Researcher: The target is a thioredoxin-like fold domain-containing protein from Flammeovirga.

Target sequence: MKDIKILHQACCGVNPRIRKQIERLASENNMEVMITDITDMMETMQFGTTEFPSLVVDGKVINYRQKNSDAEIIEVLNA

Starting minibinder: NQQEEEEEAEEEVRRFIRKKIKKFLKKNFSKKQKKLFIELLRQVVRKFAEIFGNERLEDIFEEIVEENFFQ

This is the structural model for those sequences.
């Protein structure tokens, strides 16, 4: 089971499409995922990124704004 | 009126910024974390400026940063 955190910018709330994309791709690839949405600036800043939205997958920060195609997300899930 | 609505929105943004800074200052973050926090908060305020069409919000942010992080 993969642990995935979605880092959201504090102004702007949760974009549910990101979680839905990841859940769909995980289901299609027979993978189980745990997804946590993080909006609190004190929490997100601890990952050291200024790019939003971003993913944290097994501790690795991924820039979702730049890397968000289904193929790219599948690659991240399989890493 | 429009002037009063802009002033109310600016005051709400000032309160938001000060609240975040106050929460940050209660913790013992490093100088590196302070720079990151300021940049993250700047990004949020820049987004507010775009949404509300009010570039003055960016100036307001820099004023508050100067007040709270520089003497």
């Amino acid at each position: 089971m993969k642990d995935i955190k979605i880092l959201h910018q504090a102004c702007c709330g949760v974009n549910p499409r990101i979680r839905k994309q990841i859940e769909r791709l995980a289901s299609e690839n027979n993978m189980e995922v745990m997804i946590t949405d993080i909006t609190d600036m004190m929490e997100t800043m601890q990952f050291g990124t200024t790019e939003f939205p971003s993913l944290v997958v097994d501790g690795k920060v991924i820039n979702y704004r730049q890397k968000n195609s289904d193929a790219e997300i599948i690659e991240v899930l399989n890493a | 009126n429009q002037q009063e609505e802009e002033e109310e929105a600016e005051e709400e943004v000032r309160r938001f910024i000060r609240k975040k800074i106050k929460k940050f200052l209660k913790k013992n973050f490093s100088k590196k974390q302070k720079k990151l926090f300021i940049e993250l908060l700047r990004q949020v305020v820049r987004k507010f400026a775009e949404i509300f069409g009010n570039e003055r919000l960016e100036d307001i942010f820099e004023e508050i940063v100067e007040e709270n992080f520089f003497q």

Modeller: Every structure and binding outcome here is a prediction, with no experimental measurement behind it.

Researcher: The first step makes the binder swaps K23L, Q33R and L41F. How does it fare?

Modeller: It ranks far lower than the start. Originally, K23 in the binder's first helix forms a salt bridge with target D40 and rests against target M42. In the second helix, Q33 grazes target M45 and L41 meets target M41. The variant cannot be placed reliably on the target. Lost charge pairing or crowding by the new ring could contribute, but the effects are not separated.

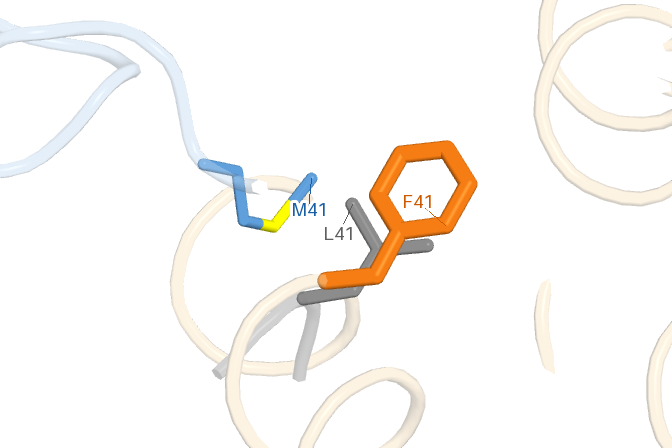
Binder swap L41F beside target M41, with the old side chain gray, the new one orange and the target blue. The close-ups each come from a single predicted structure, whose polar contacts are dashed; the text counts only contacts that most of the models share.

Researcher: What about F29L, L36V and E39N on the starting design?

Modeller: These are predicted to weaken binding greatly. F29, in the binder's loop, covers target M42 and M45. In the second helix, L36 lies against target M45 and G48, while E39 just reaches target T50. No dependable binding arrangement emerges afterward, perhaps because smaller side chains at 29 and 36 cover the methionines poorly.

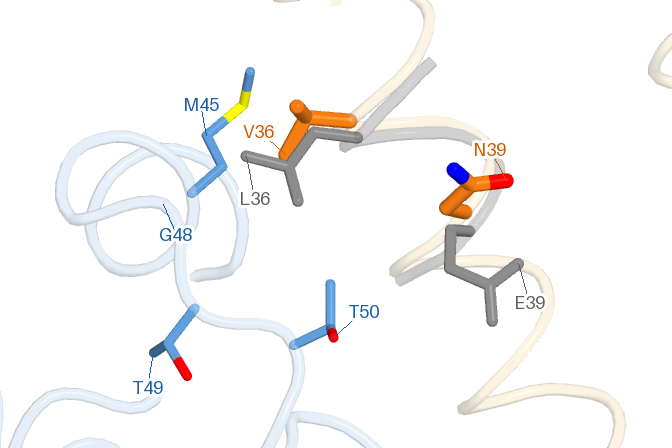
Binder swaps L36V and E39N with target M45, G48, T49 and T50.

Researcher: How do F24T, L41F and V44A do together?

Modeller: The design ranks far lower. Binder F24, in the first helix, normally contacts target M42 and M45, while L41 meets target M41 and V44 meets target C11. With the swaps, the binder's placement becomes uncertain. Threonine and alanine remove nonpolar surface and phenylalanine adds bulk, any of which might spoil the fit.

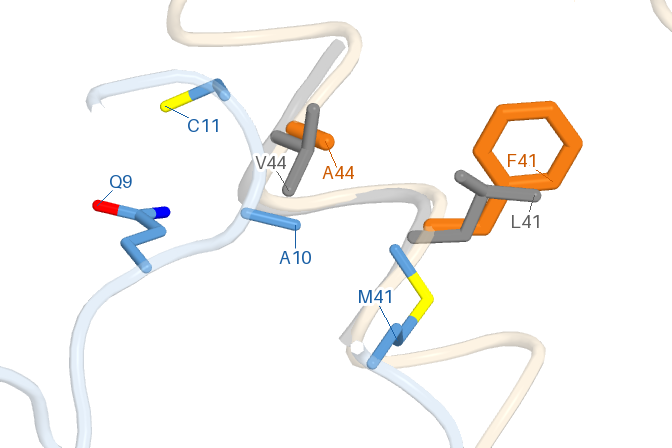
Binder swaps V44A and L41F with target Q9, A10, C11 and M41.

Researcher: What does R15A do?

Modeller: It is predicted to be tolerated, ranking about level with the start, and is not kept. Neither arginine nor alanine holds a steady target contact at this first-helix position, which fits the unchanged outcome.

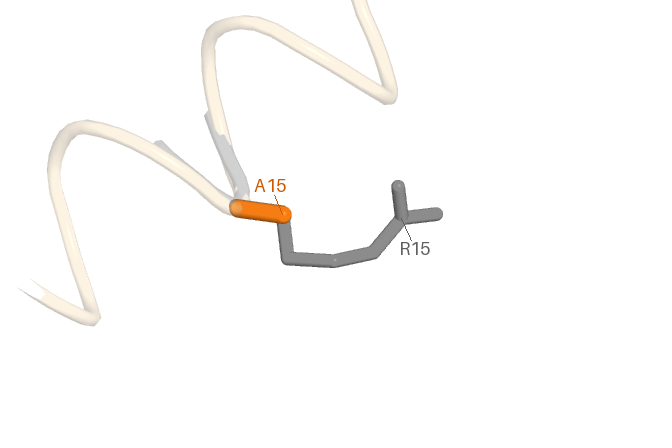
Binder swap R15A, with no target residue close enough to draw.

Researcher: And V44N?

Modeller: That swap is predicted to be very damaging here. Binder V44 offers target C11 a small hydrophobic surface, and with asparagine the complex has no well-defined arrangement. Taking an amide out of water is costly unless it finds hydrogen-bond partners, and it may fail to find them in this sequence.

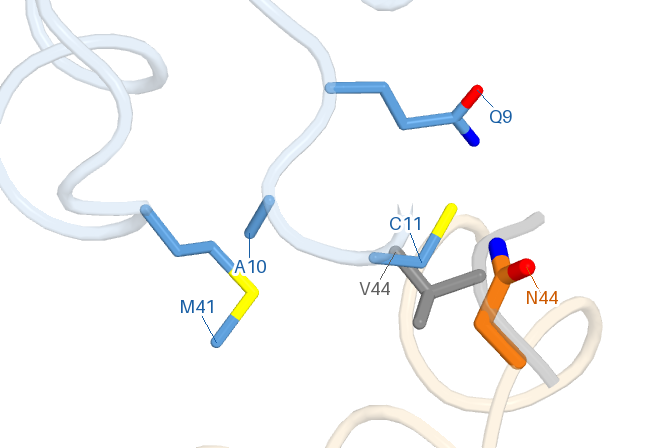
Binder swap V44N with target Q9, A10, C11 and M41.

Researcher: What happens with K19R, L40I and V44N?

Modeller: This step also ranks far lower. Binder K19, in the first helix, has no steady partner, whereas L40, in the second, nestles among target M41, M45, T50 and F52, and V44 touches target C11. The new contacts cannot be assigned with confidence. V44N causes a large drop alone on this same design, so it could account for the result.

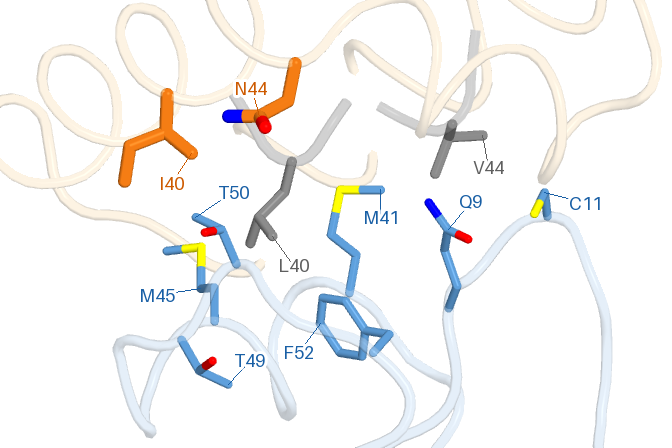
Binder swaps L40I and V44N, laid onto the earlier design's pose, near target C11, M41, M45, T50 and F52.

Researcher: How does L40M compare with the start?

Modeller: It ranks lower. The methionine keeps leucine's contacts with target M41, M45 and F52, but touches target T44 in place of T50. Binder Q43 also loses its hydrogen bond to the target T50 backbone. The longer, more flexible chain may settle differently and disturb that neighboring bond.

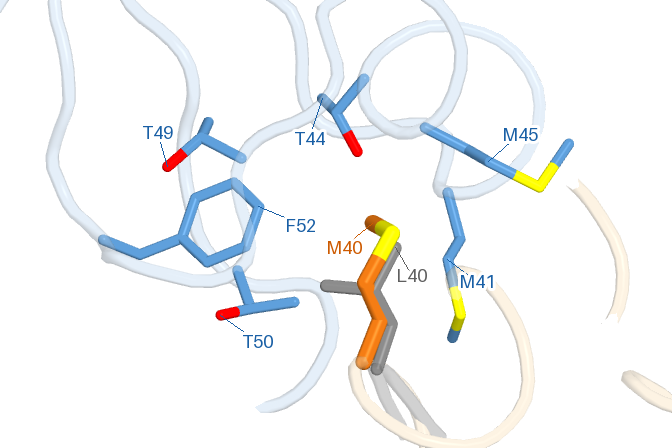
Binder swap L40M with target M41, T44, M45, T50 and F52.

Researcher: What comes of K20Q?

Modeller: It ranks higher and becomes the running best. Binder K20, in the first helix, has no steady contact, while glutamine brushes target M41 and M42. Meanwhile, binder F29 loses touch with target M42. A neutral side chain may suit the edge of this hydrophobic patch better than a charged one, though such light contacts do not fully explain the gain.

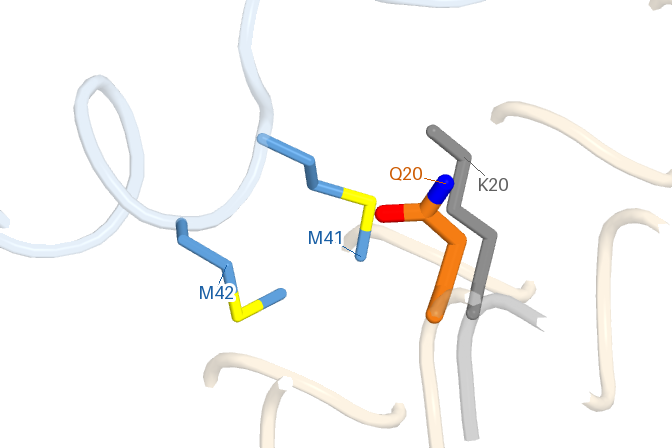
Binder swap K20Q with target M41 and M42.

Researcher: With Q20 carried forward, what does L40I do?

Modeller: The ranking hardly moves, so leucine stays. In the running best, L40 contacts target M45, T50 and F52. Isoleucine keeps those and adds target M41, against which binder Q20 also settles. Either branched hydrophobic residue seems to fit, and the added contacts bring no evident advantage.

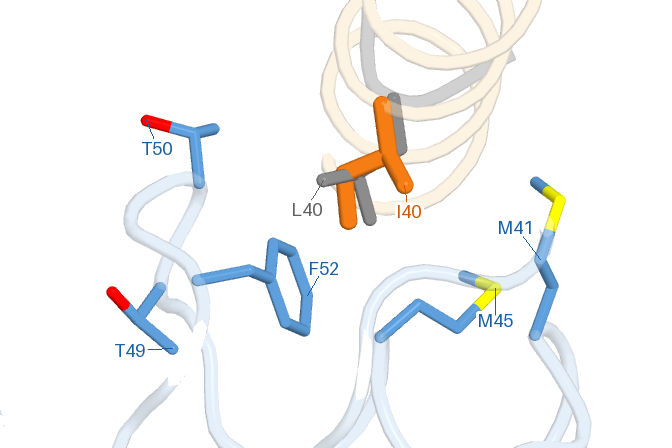
Binder swap L40I with target M41, M45, T50 and F52.

Researcher: How about F29W, L36K and L40A?

Modeller: Together they are predicted to weaken binding sharply. Binder W29 keeps the phenylalanine's current contacts with target M45 and Q46 and adds M42. However, K36 loses target M45 and only skims G48, while A40 gives up target M45, T50 and F52 for M41, which binder Q20 also meets. The thinner hydrophobic face of the second helix is a likely cause, though no swap is isolated.

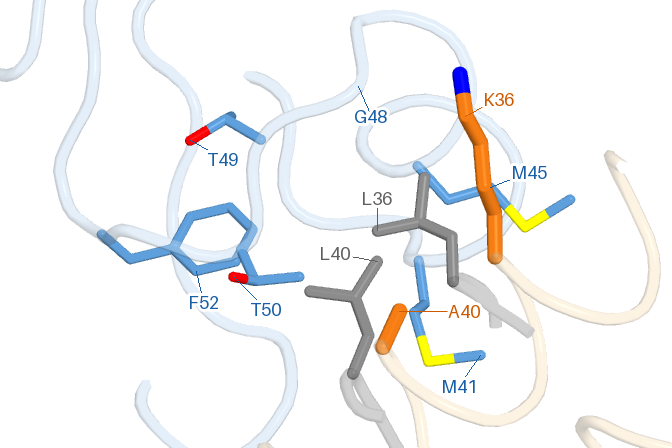
Binder swaps L40A and L36K with target M41, M45, G48, T50 and F52.

Researcher: Where do F16V, K23L and F37Y leave the design?

Modeller: It ranks far below the running best. In the first helix, V16 loses the phenylalanine's faint contact with target A10, and L23 loses both the salt bridge to target D40 and the contact with M42. In the second, Y37 still meets target M41, M42 and M45, but binder F48 leaves target C11. A hydroxyl among methionines may be costly, although the lost contacts could matter as much.

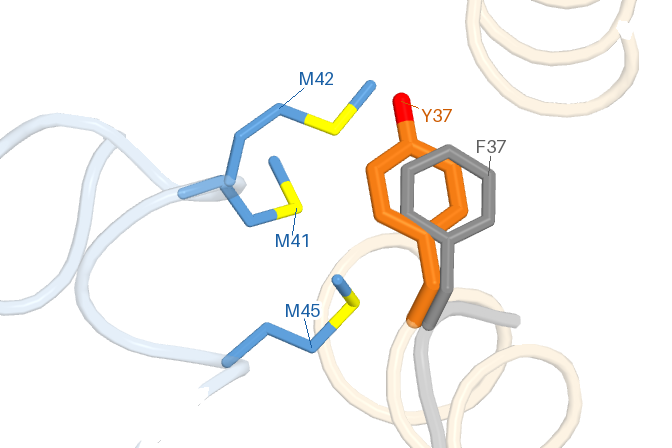
Binder swap F37Y with target M41, M42 and M45.

Researcher: What is the effect of R18E?

Modeller: It is predicted to be tolerated, with no real gain, and is not carried forward. Neither residue at this first-helix position steadily touches the target, so the charge reversal probably has little to act on.

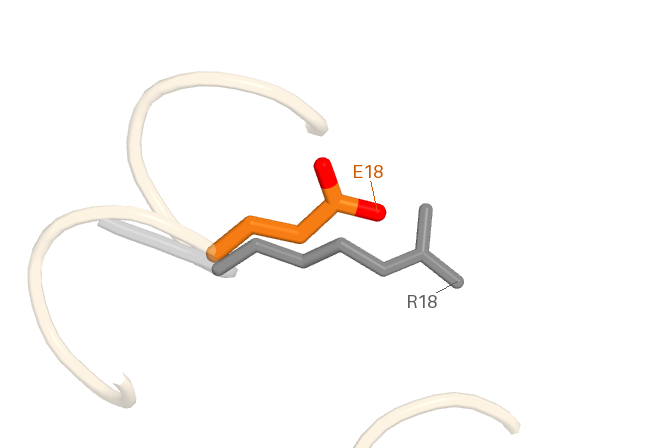
Binder swap R18E, with no target residue close enough to draw.

Researcher: The next step combines V44N, R46K and F48L. How does it fare?

Modeller: It is predicted to strengthen binding, and all three second-helix swaps enter the running best. Binder N44 keeps valine's contact with target C11 and adds hydrogen bonds to the backbone of target A10 and C11. L48 meets C11 as phenylalanine does, and position 46 has no steady contact either way. Elsewhere, binder F16 settles against target A10 and C11, and F29 regains target M42.

Researcher: Why does V44N behave differently now?

Modeller: Its surroundings now include Q20, K46 and L48. Perhaps the smaller residue at 48 lets the amide reach the target backbone and repay the cost of leaving water. That is an inference, since no variant separates these contributions.

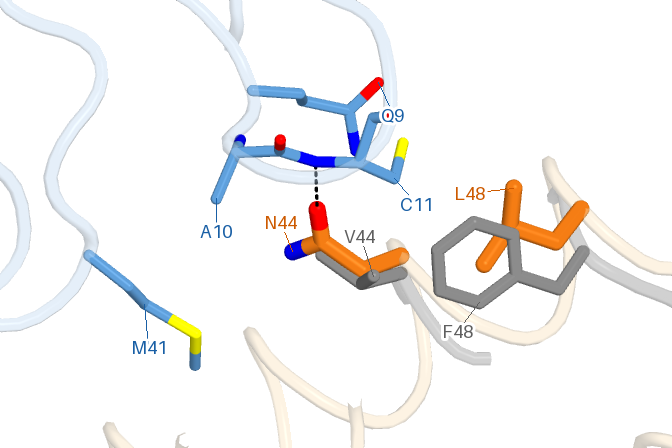
Binder swaps V44N and F48L with target Q9, A10, C11 and M41.

Researcher: From that design, what do L41I, Q43E and N44R give?

Modeller: A far lower ranking. Beforehand, binder L41 touches target M41, Q43 bonds to the target T50 backbone, and N44 bonds to the backbone of target A10 and C11. Afterward, no convincing placement is found. Arginine may be too long to reproduce asparagine's bonds, though the other swaps could contribute.

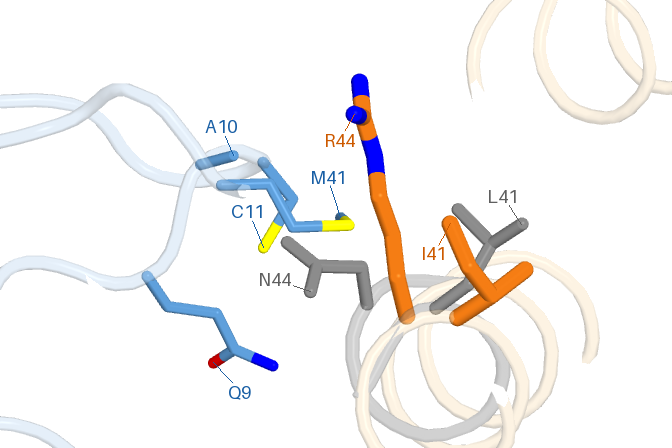
Binder swaps N44R and L41I with target Q9, A10, C11 and M41.

Researcher: And L40I, R42K and Q43E?

Modeller: That combination ranks about the same and is not kept. Binder I40 again adds target M41 to leucine's contacts, and position 42, in the second helix, has no steady partner with either residue. E43 trades the bond to the target T50 backbone for one from its own backbone to target Q9. Glutamate is thus acceptable here, which points toward N44R or L41I as the trouble in the previous step.

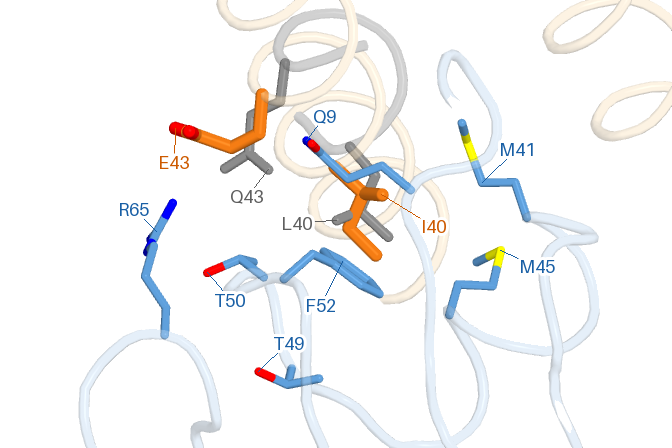
Binder swaps L40I and Q43E with target Q9, M41, M45, T50 and F52.

Researcher: What follows from F16M, Q43T and N44W?

Modeller: They are predicted to be severely damaging. Binder M16 loses the ring's contacts with target A10 and C11. T43 drops the bond to target T50 and only grazes Q9. W44 lies against target A10, C11 and M41 but lacks asparagine's hydrogen bonds. Its broad surface apparently cannot make up for the combined losses.

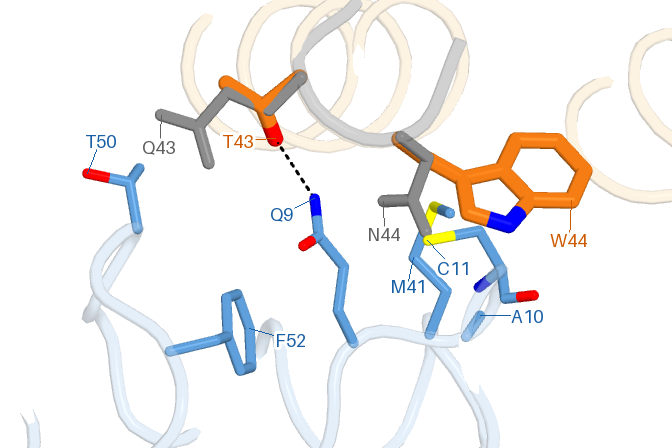
Binder swaps N44W and Q43T with target Q9, A10, C11, M41 and T50.

Researcher: How do Q20N, F24A and F37W turn out?

Modeller: The variant ranks far lower. Binder N20 only skims target M41, where glutamine now sits snugly, and A24 loses target M42 and M45. W37 retains target M41, M42 and M45. The interface also shifts: binder K23 leaves target D40 and M42, while K27 reaches target M42, E39 meets target T50, and the Q43 backbone bonds to target Q9. Removing one ring and enlarging another may change how the helices sit.

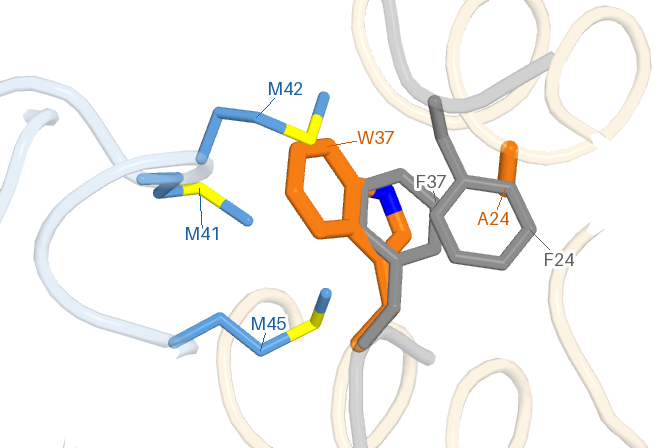
Binder swaps F37W and F24A with target M41, M42 and M45.

Researcher: What does K23L do by itself?

Modeller: It is predicted to be tolerated, ranking level with the running best, which keeps lysine. Leucine loses the salt bridge to target D40 but still touches target M42. The bridge therefore seems dispensable here. The earlier drops involving K23L may owe more to the accompanying swaps, although those steps begin from different designs.

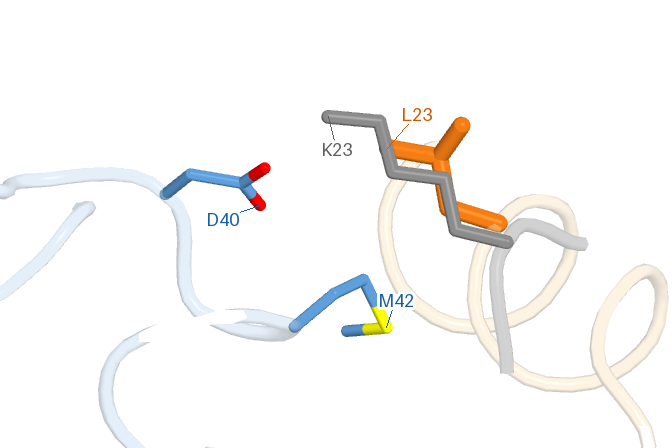
Binder swap K23L with target D40 and M42.

Researcher: Which design is best overall?

Modeller: The one carrying K20Q, V44N, R46K and F48L. It ranks far higher than the start, and its interface is predicted with confidence.

Final sequence: NQQEEEEEAEEEVRRFIRKQIKKFLKKNFSKKQKKLFIELLRQNVKKLAEIFGNERLEDIFEEIVEENFFQ

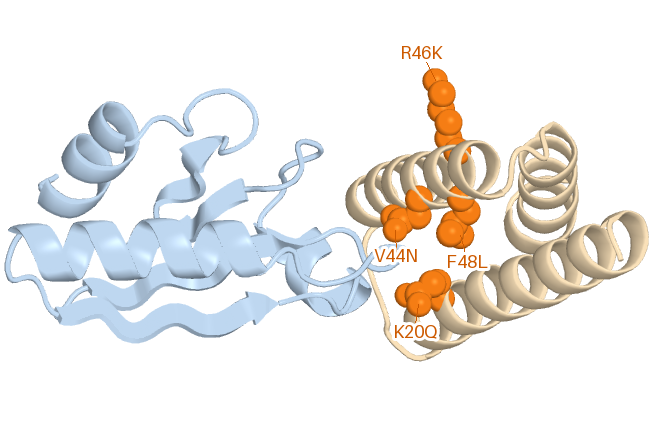
The whole final complex, with the target pale blue, the binder pale orange and side chains that differ from the start as orange spheres.

Researcher: What does this target want from a binder?

Modeller: The predictions favor hydrophobic cover over target M41, M42 and M45, supplied by binder phenylalanines at 24, 29 and 37 and leucines at 36, 40 and 41. Position 40 also reaches target T50 and F52, and accepts leucine or isoleucine more readily than methionine. At binder position 20, glutamine is favored over lysine, while the salt bridge from K23 appears optional.

Around the target loop from A10 to C12, the favored design uses binder F16, K47 and L48 for close contact and N44 for hydrogen bonds to the backbone. That asparagine depends on its setting, since alone it is predicted to damage the starting design. Binder Q43 bonds to the target T50 backbone, though glutamate can be tolerated there.

The predictions argue against combinations that shrink the hydrophobic residues, put a charge at 36, enlarge 37 or 41, or place arginine or tryptophan at 44. Those cautions come from grouped swaps, so each is less certain on its own. The swaps at binder positions 15 and 18, which lack steady contacts, make little predicted difference.